Designing a minibinder for the bacterial S23 ribosomal protein

The helical face of the bacterial S23 ribosomal protein poses a mixed chemical problem. Hydrophobic side chains lie among acids and bases, so a binder has to cover the greasy patches without stranding the charges beside them. Here a 93-residue minibinder is edited trial by trial, and each variant is compared with the working design, the best one so far. All structures and outcomes come from a prediction model, so real binding may differ.

Target: MVDYRNYTVWKKAHALVLDIYKTTRNLPSEEKFNLISQMNRAALSVPTNIVEGCGRETQKEFLRFLHISSGSAFELEYLILVCRDLKFIDIETSEELMRQIAEIKRMLFSLIQKIKSDL

Starting binder: LEELAQFIYTEFFALYVGAYEVVDDDEVVDAFNKFYDAFDDAIDKIVKMRKKGLENDEKSIKKLRKLYKKFLKKADELEKAIEKVKKERAASQ

The two are predicted to dock like this:
């Protein structure tokens, strides 16, 4: 077991969660059970899967949760694109969130590679 | 500037998917890291140009073009590394 607080990718994913919640509270209320719900859930899934993987017994189980976290980051990327194209968020906001997601995905890429090389 | 940033993000995320599929290959990982650095440099310049109101500044535009050309070069190198590994693995089946 590994302490998730030691991972920079977790710190960045946690910050992204906070920024997504700030963004979604400004979406039209009609999206409460659609985009708002989906975006918040996808954003939460990124760090929570890192945390869950850290609690697992094996590195192979850790990898499984890191892959799930990566998939959630991919889902969130798409949802932000939808919000931008629907004009629910401005282009600057969408790009700032996309940059955070790109950084997190790079960190997940590096972490997954490192764990695979240790197997 | 908006259109360029959107293109850069689109290319980054598309090549990320390809690189992720072969994340166990050291040549792909090396090419991906160089690609990420070029991506980040280009995006950083765009963000700074917006914050400082430099969208029409000739020096800034010239620097951005250089960063964008480097991004395209690293994207091409990464794409070639990914395709090489996928071709090798298909031939090994």

Trial 1. Q6E with F13Y is far inferior to the starting design by the score. In the binder's first helix, Gln6 only grazes the target, while Phe13 lies against target Glu77, Met98, Ile101, Ala102 and Lys105. The variant has no reliable placement. A hydroxyl may be awkward in that partly greasy spot, but the new acid could also be responsible.

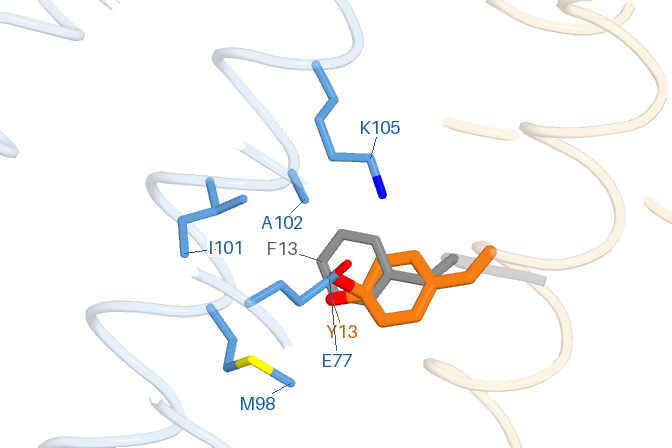
F13Y beside target Glu77, Met98, Ile101, Ala102 and Lys105, with the old side chain gray, the new one orange and the target's residues blue. Throughout, dashed lines are the polar contacts of just the one model drawn; only those that persist from model to model count as bonds in the text.

Trial 2. Pairing Q6V with Y20H also scores as far inferior. Binder Tyr20, late in the first helix, hydrogen-bonds to target His67 and rests on Ser70 and Ile112. Histidine offers less hydrophobic surface, and valine is a poorer helix former than glutamine. Either could explain why the model cannot settle on a complex.

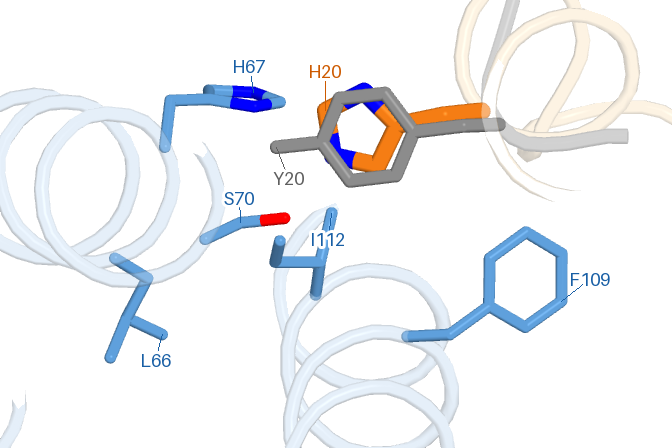
Y20H near target His67, Ser70, Phe109 and Ile112.

Trial 3. F13R and Y20L give a superior score, and both enter the working design. Binder Arg13 trades the old ring's contacts around target Met98 for packing on Phe74 and Glu77, plus a salt bridge to Glu77. Binder Leu20 gives up the hydrogen bond but touches target His67, Phe109 and Ile112. Both side chains seem to suit their neighbors, though their contributions cannot be separated. The gain comes despite binder Tyr9 losing target Glu95 and Arg99.

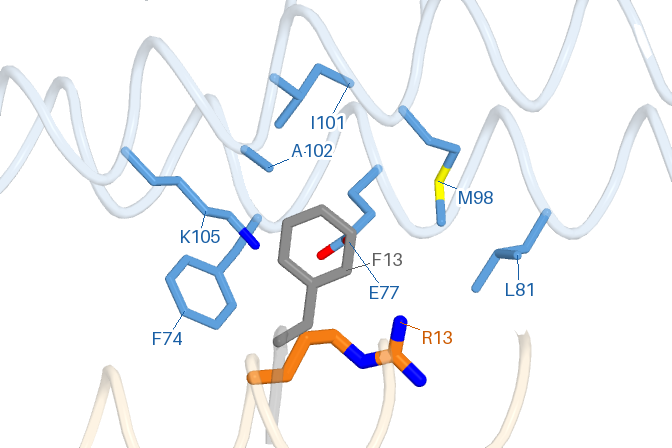
F13R among target Phe74, Glu77, Met98 and Lys105.

Trial 4. By the score, F12L with R50A is inferior. Binder Phe12 rests on target Ala102, which leucine hardly reaches. On the second helix, alanine gives up Arg50's packing on target Ile91 and its salt bridge to Glu95. Binder Arg13 also loses target Glu77. The missing charge pairs may outweigh the new packing gained by binder Glu2, Gln6 and Tyr9.

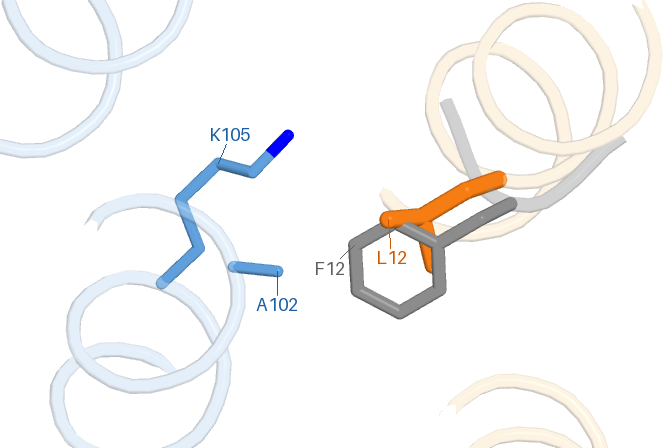
F12L next to target Ala102 and Lys105.

Trial 5. Y16R plus K51L proves far inferior, with no dependable model of the complex. Binder Tyr16 lies against target Phe74, Lys105 and Phe109 and hydrogen-bonds to the Lys105 backbone, whereas binder Lys51 only skims target Glu92 and Glu96. Swapping that well-connected ring for a positive charge near a lysine is the likelier cause.

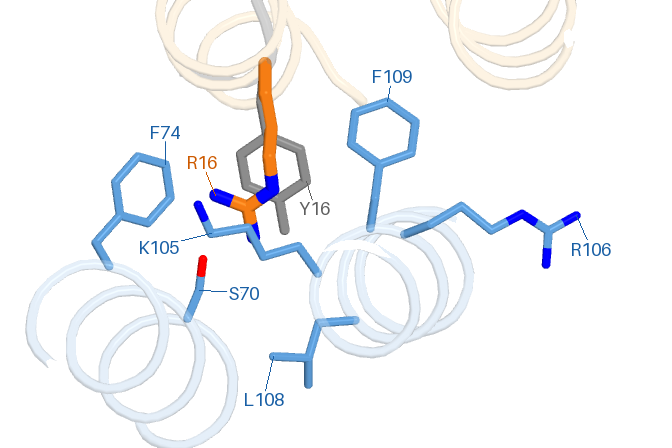
Y16R, laid onto the earlier design's pose, near target Phe74, Lys105 and Phe109.

Trial 6. The score rates R13Y with A81K inferior. Binder Tyr13 keeps contact with target Phe74 but loses both the packing and the salt bridge at Glu77. Position 81, on the binder's third helix, has no lasting contact with the target before or after. That points toward position 13, although lysine could affect the binder's own fold.

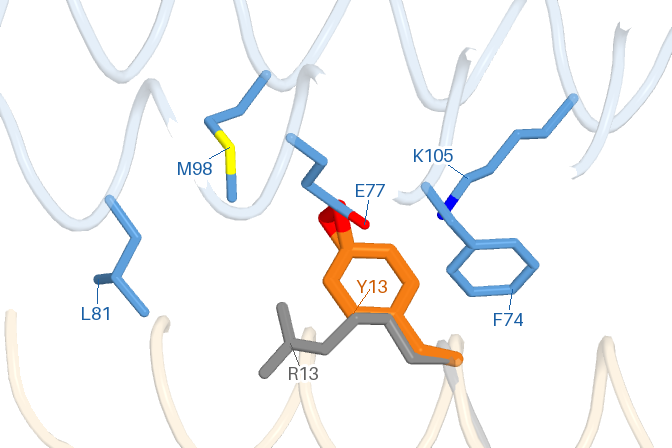
R13Y beside target Phe74, Glu77 and Lys105.

Trial 7. Combining Y16A and F32Y yields a far inferior design whose placement is uncertain. Alanine removes the binder ring that spans target Phe74, Lys105 and Phe109. Binder Phe32, on the second helix, also touches Phe109, and tyrosine adds a polar group to that ring. Both replacements plausibly disturb the same hydrophobic patch.

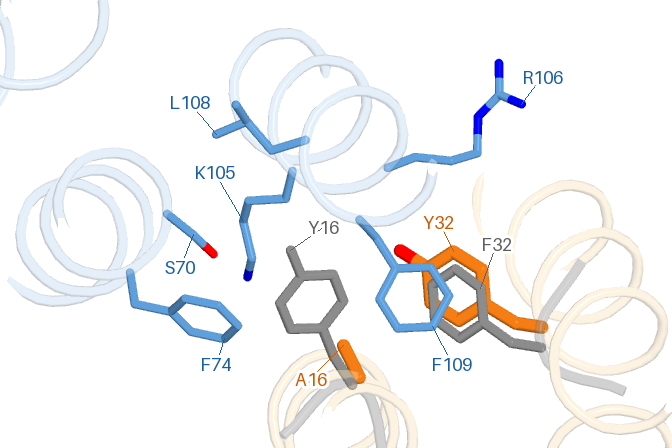
Y16A and F32Y around target Phe74, Lys105, Arg106 and Phe109.

Trial 8. Q6D with R50W scores as far inferior. Binder Gln6 only brushes target Arg84, but binder Arg50 packs against target Ile91 and pairs with Glu95. Tryptophan is bulky and cannot supply that charge, which may be the trouble. The predicted complex is too uncertain to show what either new residue does.

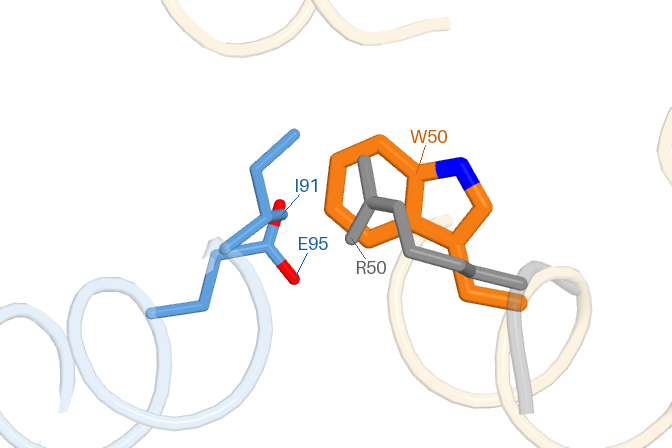
R50W, laid onto the earlier design's pose, by target Ile91 and Glu95.

Trial 9. R13Q and V29A leave the score about level, so the working design stays. Binder Gln13 keeps target Phe74 and exchanges the Glu77 salt bridge for a hydrogen bond to Lys105. Binder Ala29, on the second helix, retains target Gln113 but loses Phe109, while binder Phe32 gains Arg106. The salt bridge therefore looks replaceable, perhaps because another long, flexible polar side chain can find a different partner.

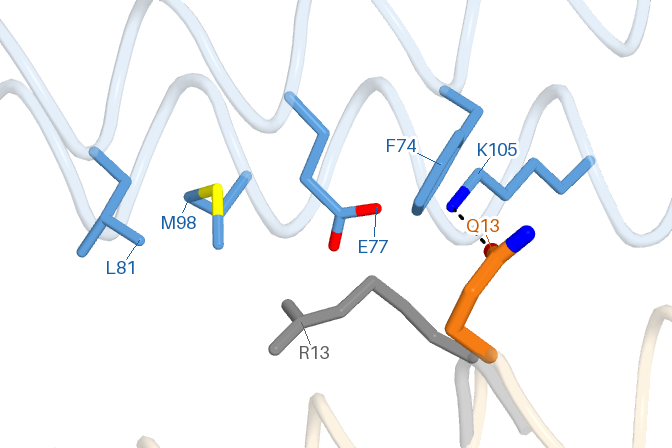
R13Q among target Phe74, Glu77 and Lys105.

Trial 10. With A19M and V23L, the design is far inferior by the score. Binder Ala19 and Val23, the latter in the loop after the first helix, both touch target Phe109, and Val23 also meets Gln113. Both replacements add bulk, so crowding may be why no convincing complex emerges.

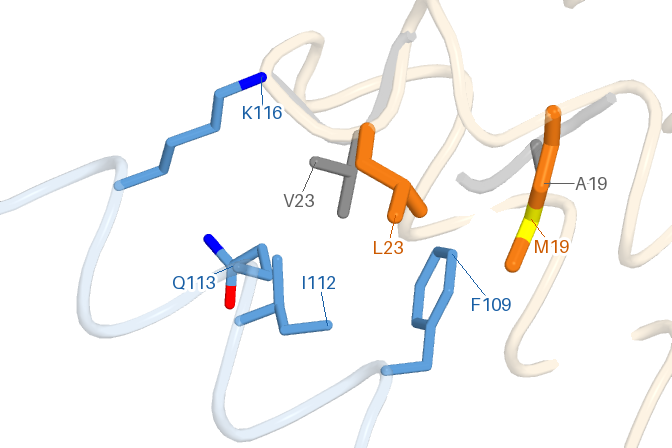
V23L and A19M, laid onto the earlier design's pose, near target Phe109, Ile112 and Gln113.

Trial 11. Y36R together with I43L comes out far inferior. On the binder's second helix, Tyr36 lies against target Arg106 and Ile43 against Arg99. An arginine at 36 would bring like charges together, and leucine reshapes the neighboring contact. Repulsion is a reasonable guess, but there is no trustworthy geometry to check it against.

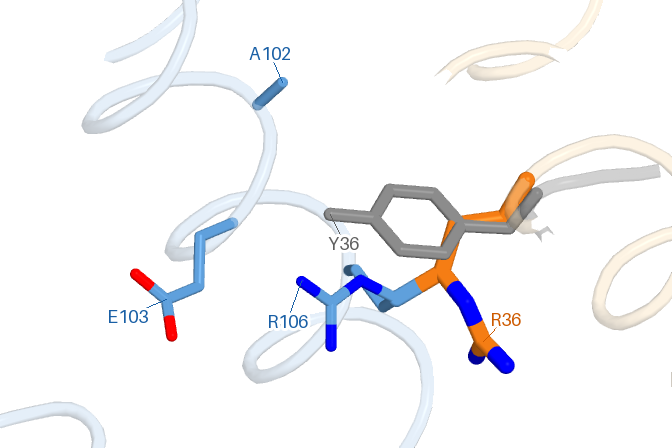
Y36R near target Ala102, Glu103 and Arg106.

Trial 12. A far inferior score follows L20F with K51L, and the binder's position is unresolved. Binder Leu20 fits against target His67, Phe109 and Ile112, where a rigid ring may sit less comfortably. Yet the starting design accommodates tyrosine there, and K51L, which removes a charge near target Glu92 and Glu96, also appears in trial 5. Either replacement could be at fault.

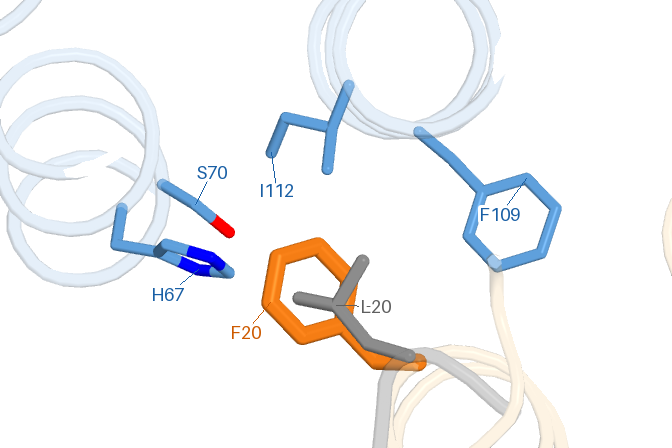
L20F beside target His67, Ser70, Phe109 and Ile112.

Trial 13. E2I plus A19Q is likewise far inferior. Binder Glu2 touches target Ile91, and binder Ala19 touches target Phe109. The new contacts cannot be read with confidence. Isoleucine seems a reasonable neighbor for Ile91 but removes an acid near target Arg84, while glutamine, like methionine before it, may be too large for position 19.

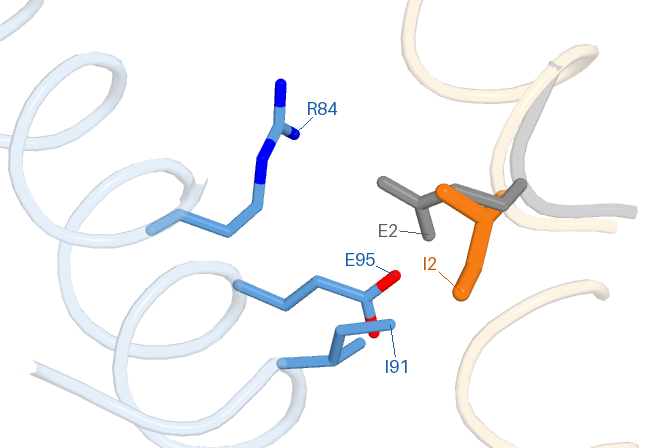
E2I, laid onto the earlier design's pose, near target Arg84, Ile91 and Glu95.

Trial 14. Q6D with F12L is superior by the score and becomes the working design. Binder Asp6 forms a salt bridge with target Arg84, which glutamine only brushed. Binder Glu2 now packs on Arg84 too, though close to the like charge of target Asp85. Binder Leu12 loses Ala102 and just grazes Lys105; elsewhere, binder Asn33 gains a backbone hydrogen bond to target Arg106, and binder Val29 loses Phe109.

The new charge pair is a plausible source of the gain. Both replacements appeared earlier in inferior variants that also removed Arg50, which suggests that this binder arginine matters.

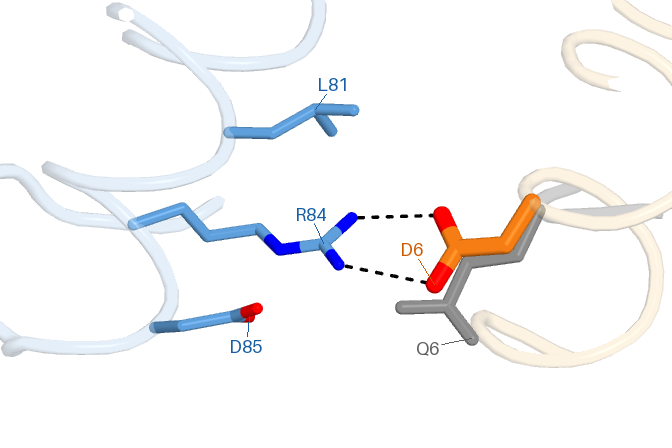
Q6D beside target Leu81, Arg84 and Asp85.

Trial 15. F39I and R50K make a far inferior pair. On the second helix, binder Phe39 rests on target Ala102, and isoleucine loses that contact. Binder Arg50 now packs on target Ile91 and bridges both Glu92 and Glu95, whereas lysine keeps only Glu95. Binder Glu2 also lets go of target Arg84. These conservative replacements preserve hydrophobicity and charge, but apparently not the reach.

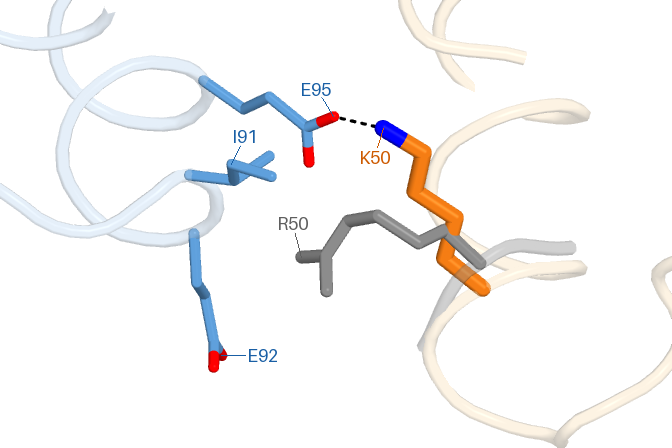
R50K near target Ile91, Glu92 and Glu95.

Trial 16. The score for E2D with F39L is inferior. Binder Glu2 packs on target Arg84 and Ile91 and forms a salt bridge with Arg84, but the shorter aspartate scarcely meets either. Binder Leu39 misses target Ala102. Binder Arg13 and Asp44 also lose their salt bridges, and new packing elsewhere does not appear to compensate. Again, side-chain length may matter.

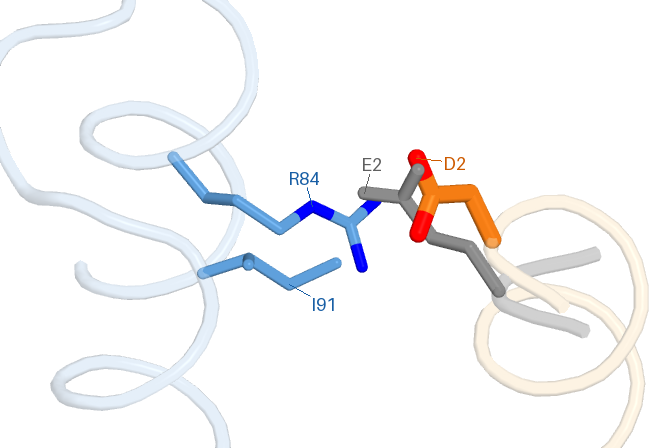
E2D beside target Arg84 and Ile91.

Trial 17. R13Y with L20Y ranks as far inferior. Binder Tyr13 keeps target Phe74 but loses Glu77. Binder Tyr20 leaves target His67, retains Phe109 and Ile112, and hydrogen-bonds to Ser70 and the backbones of Lys105 and Phe109. Meanwhile, binder Glu2 loses its packing on target Arg84, and binder Asp40 its salt bridge to Arg106. The added hydrogen bonds do not rescue the design, and the contacts only partly explain so large a drop.

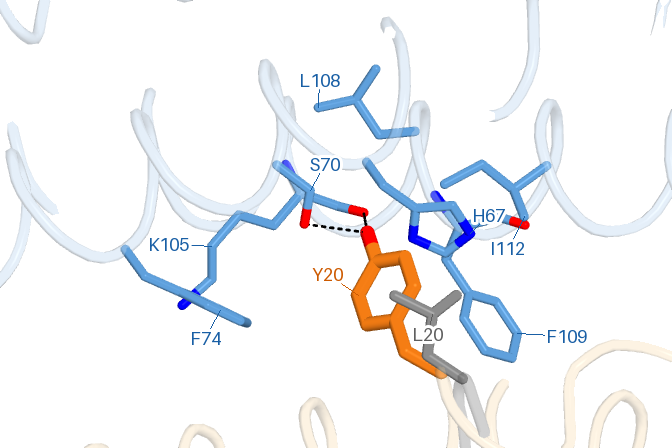
L20Y among target His67, Ser70, Lys105, Phe109 and Ile112.

The best design overall is the one from trial 14. It carries Q6D, F12L, F13R and Y20L, is far superior to the start by the score, and has a confidently predicted interface.

Final binder: LEELADFIYTELRALYVGALEVVDDDEVVDAFNKFYDAFDDAIDKIVKMRKKGLENDEKSIKKLRKLYKKFLKKADELEKAIEKVKKERAASQ

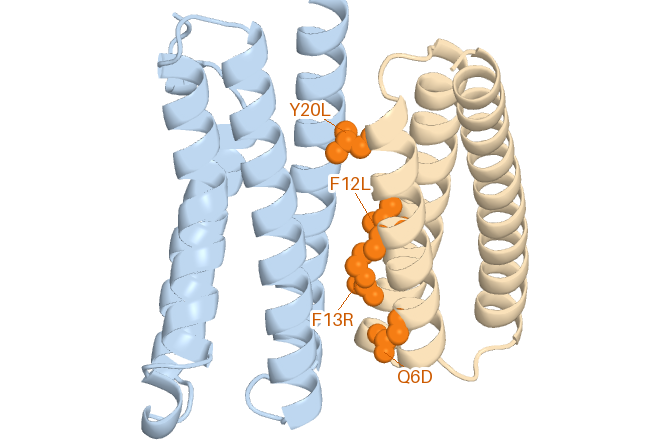
The whole final complex, with the target pale blue, the binder pale orange and the side chains that differ from the start as orange spheres.

For this target, the predictions favor a closely fitted hydrophobic patch flanked by complementary charges. Binder Tyr16 spans target Phe74 and Phe109, and Ala19, Leu20, Val23 and Phe32 gather around Phe109. Binder Tyr36 and Phe39 cover target Ala102. Position 13 appears to suit a long polar side chain, arginine or perhaps glutamine, that can touch target Phe74 and reach a charged neighbor.

Around that patch, the model favors binder acids facing the target's arginines: Glu2 and Asp6 at Arg84, and Asp37, Asp40 and Asp44 along Arg106 and Arg99. Binder Arg50 supplies the opposite charge for target Glu92 and Glu95.

The predictions argue against tyrosine at binder position 13, removing the rings at 16, 36 or 39, adding bulk at 19 and 23, shortening Glu2 and replacing Arg50. Because every trial changes a pair of residues, these preferences remain inferences from combinations.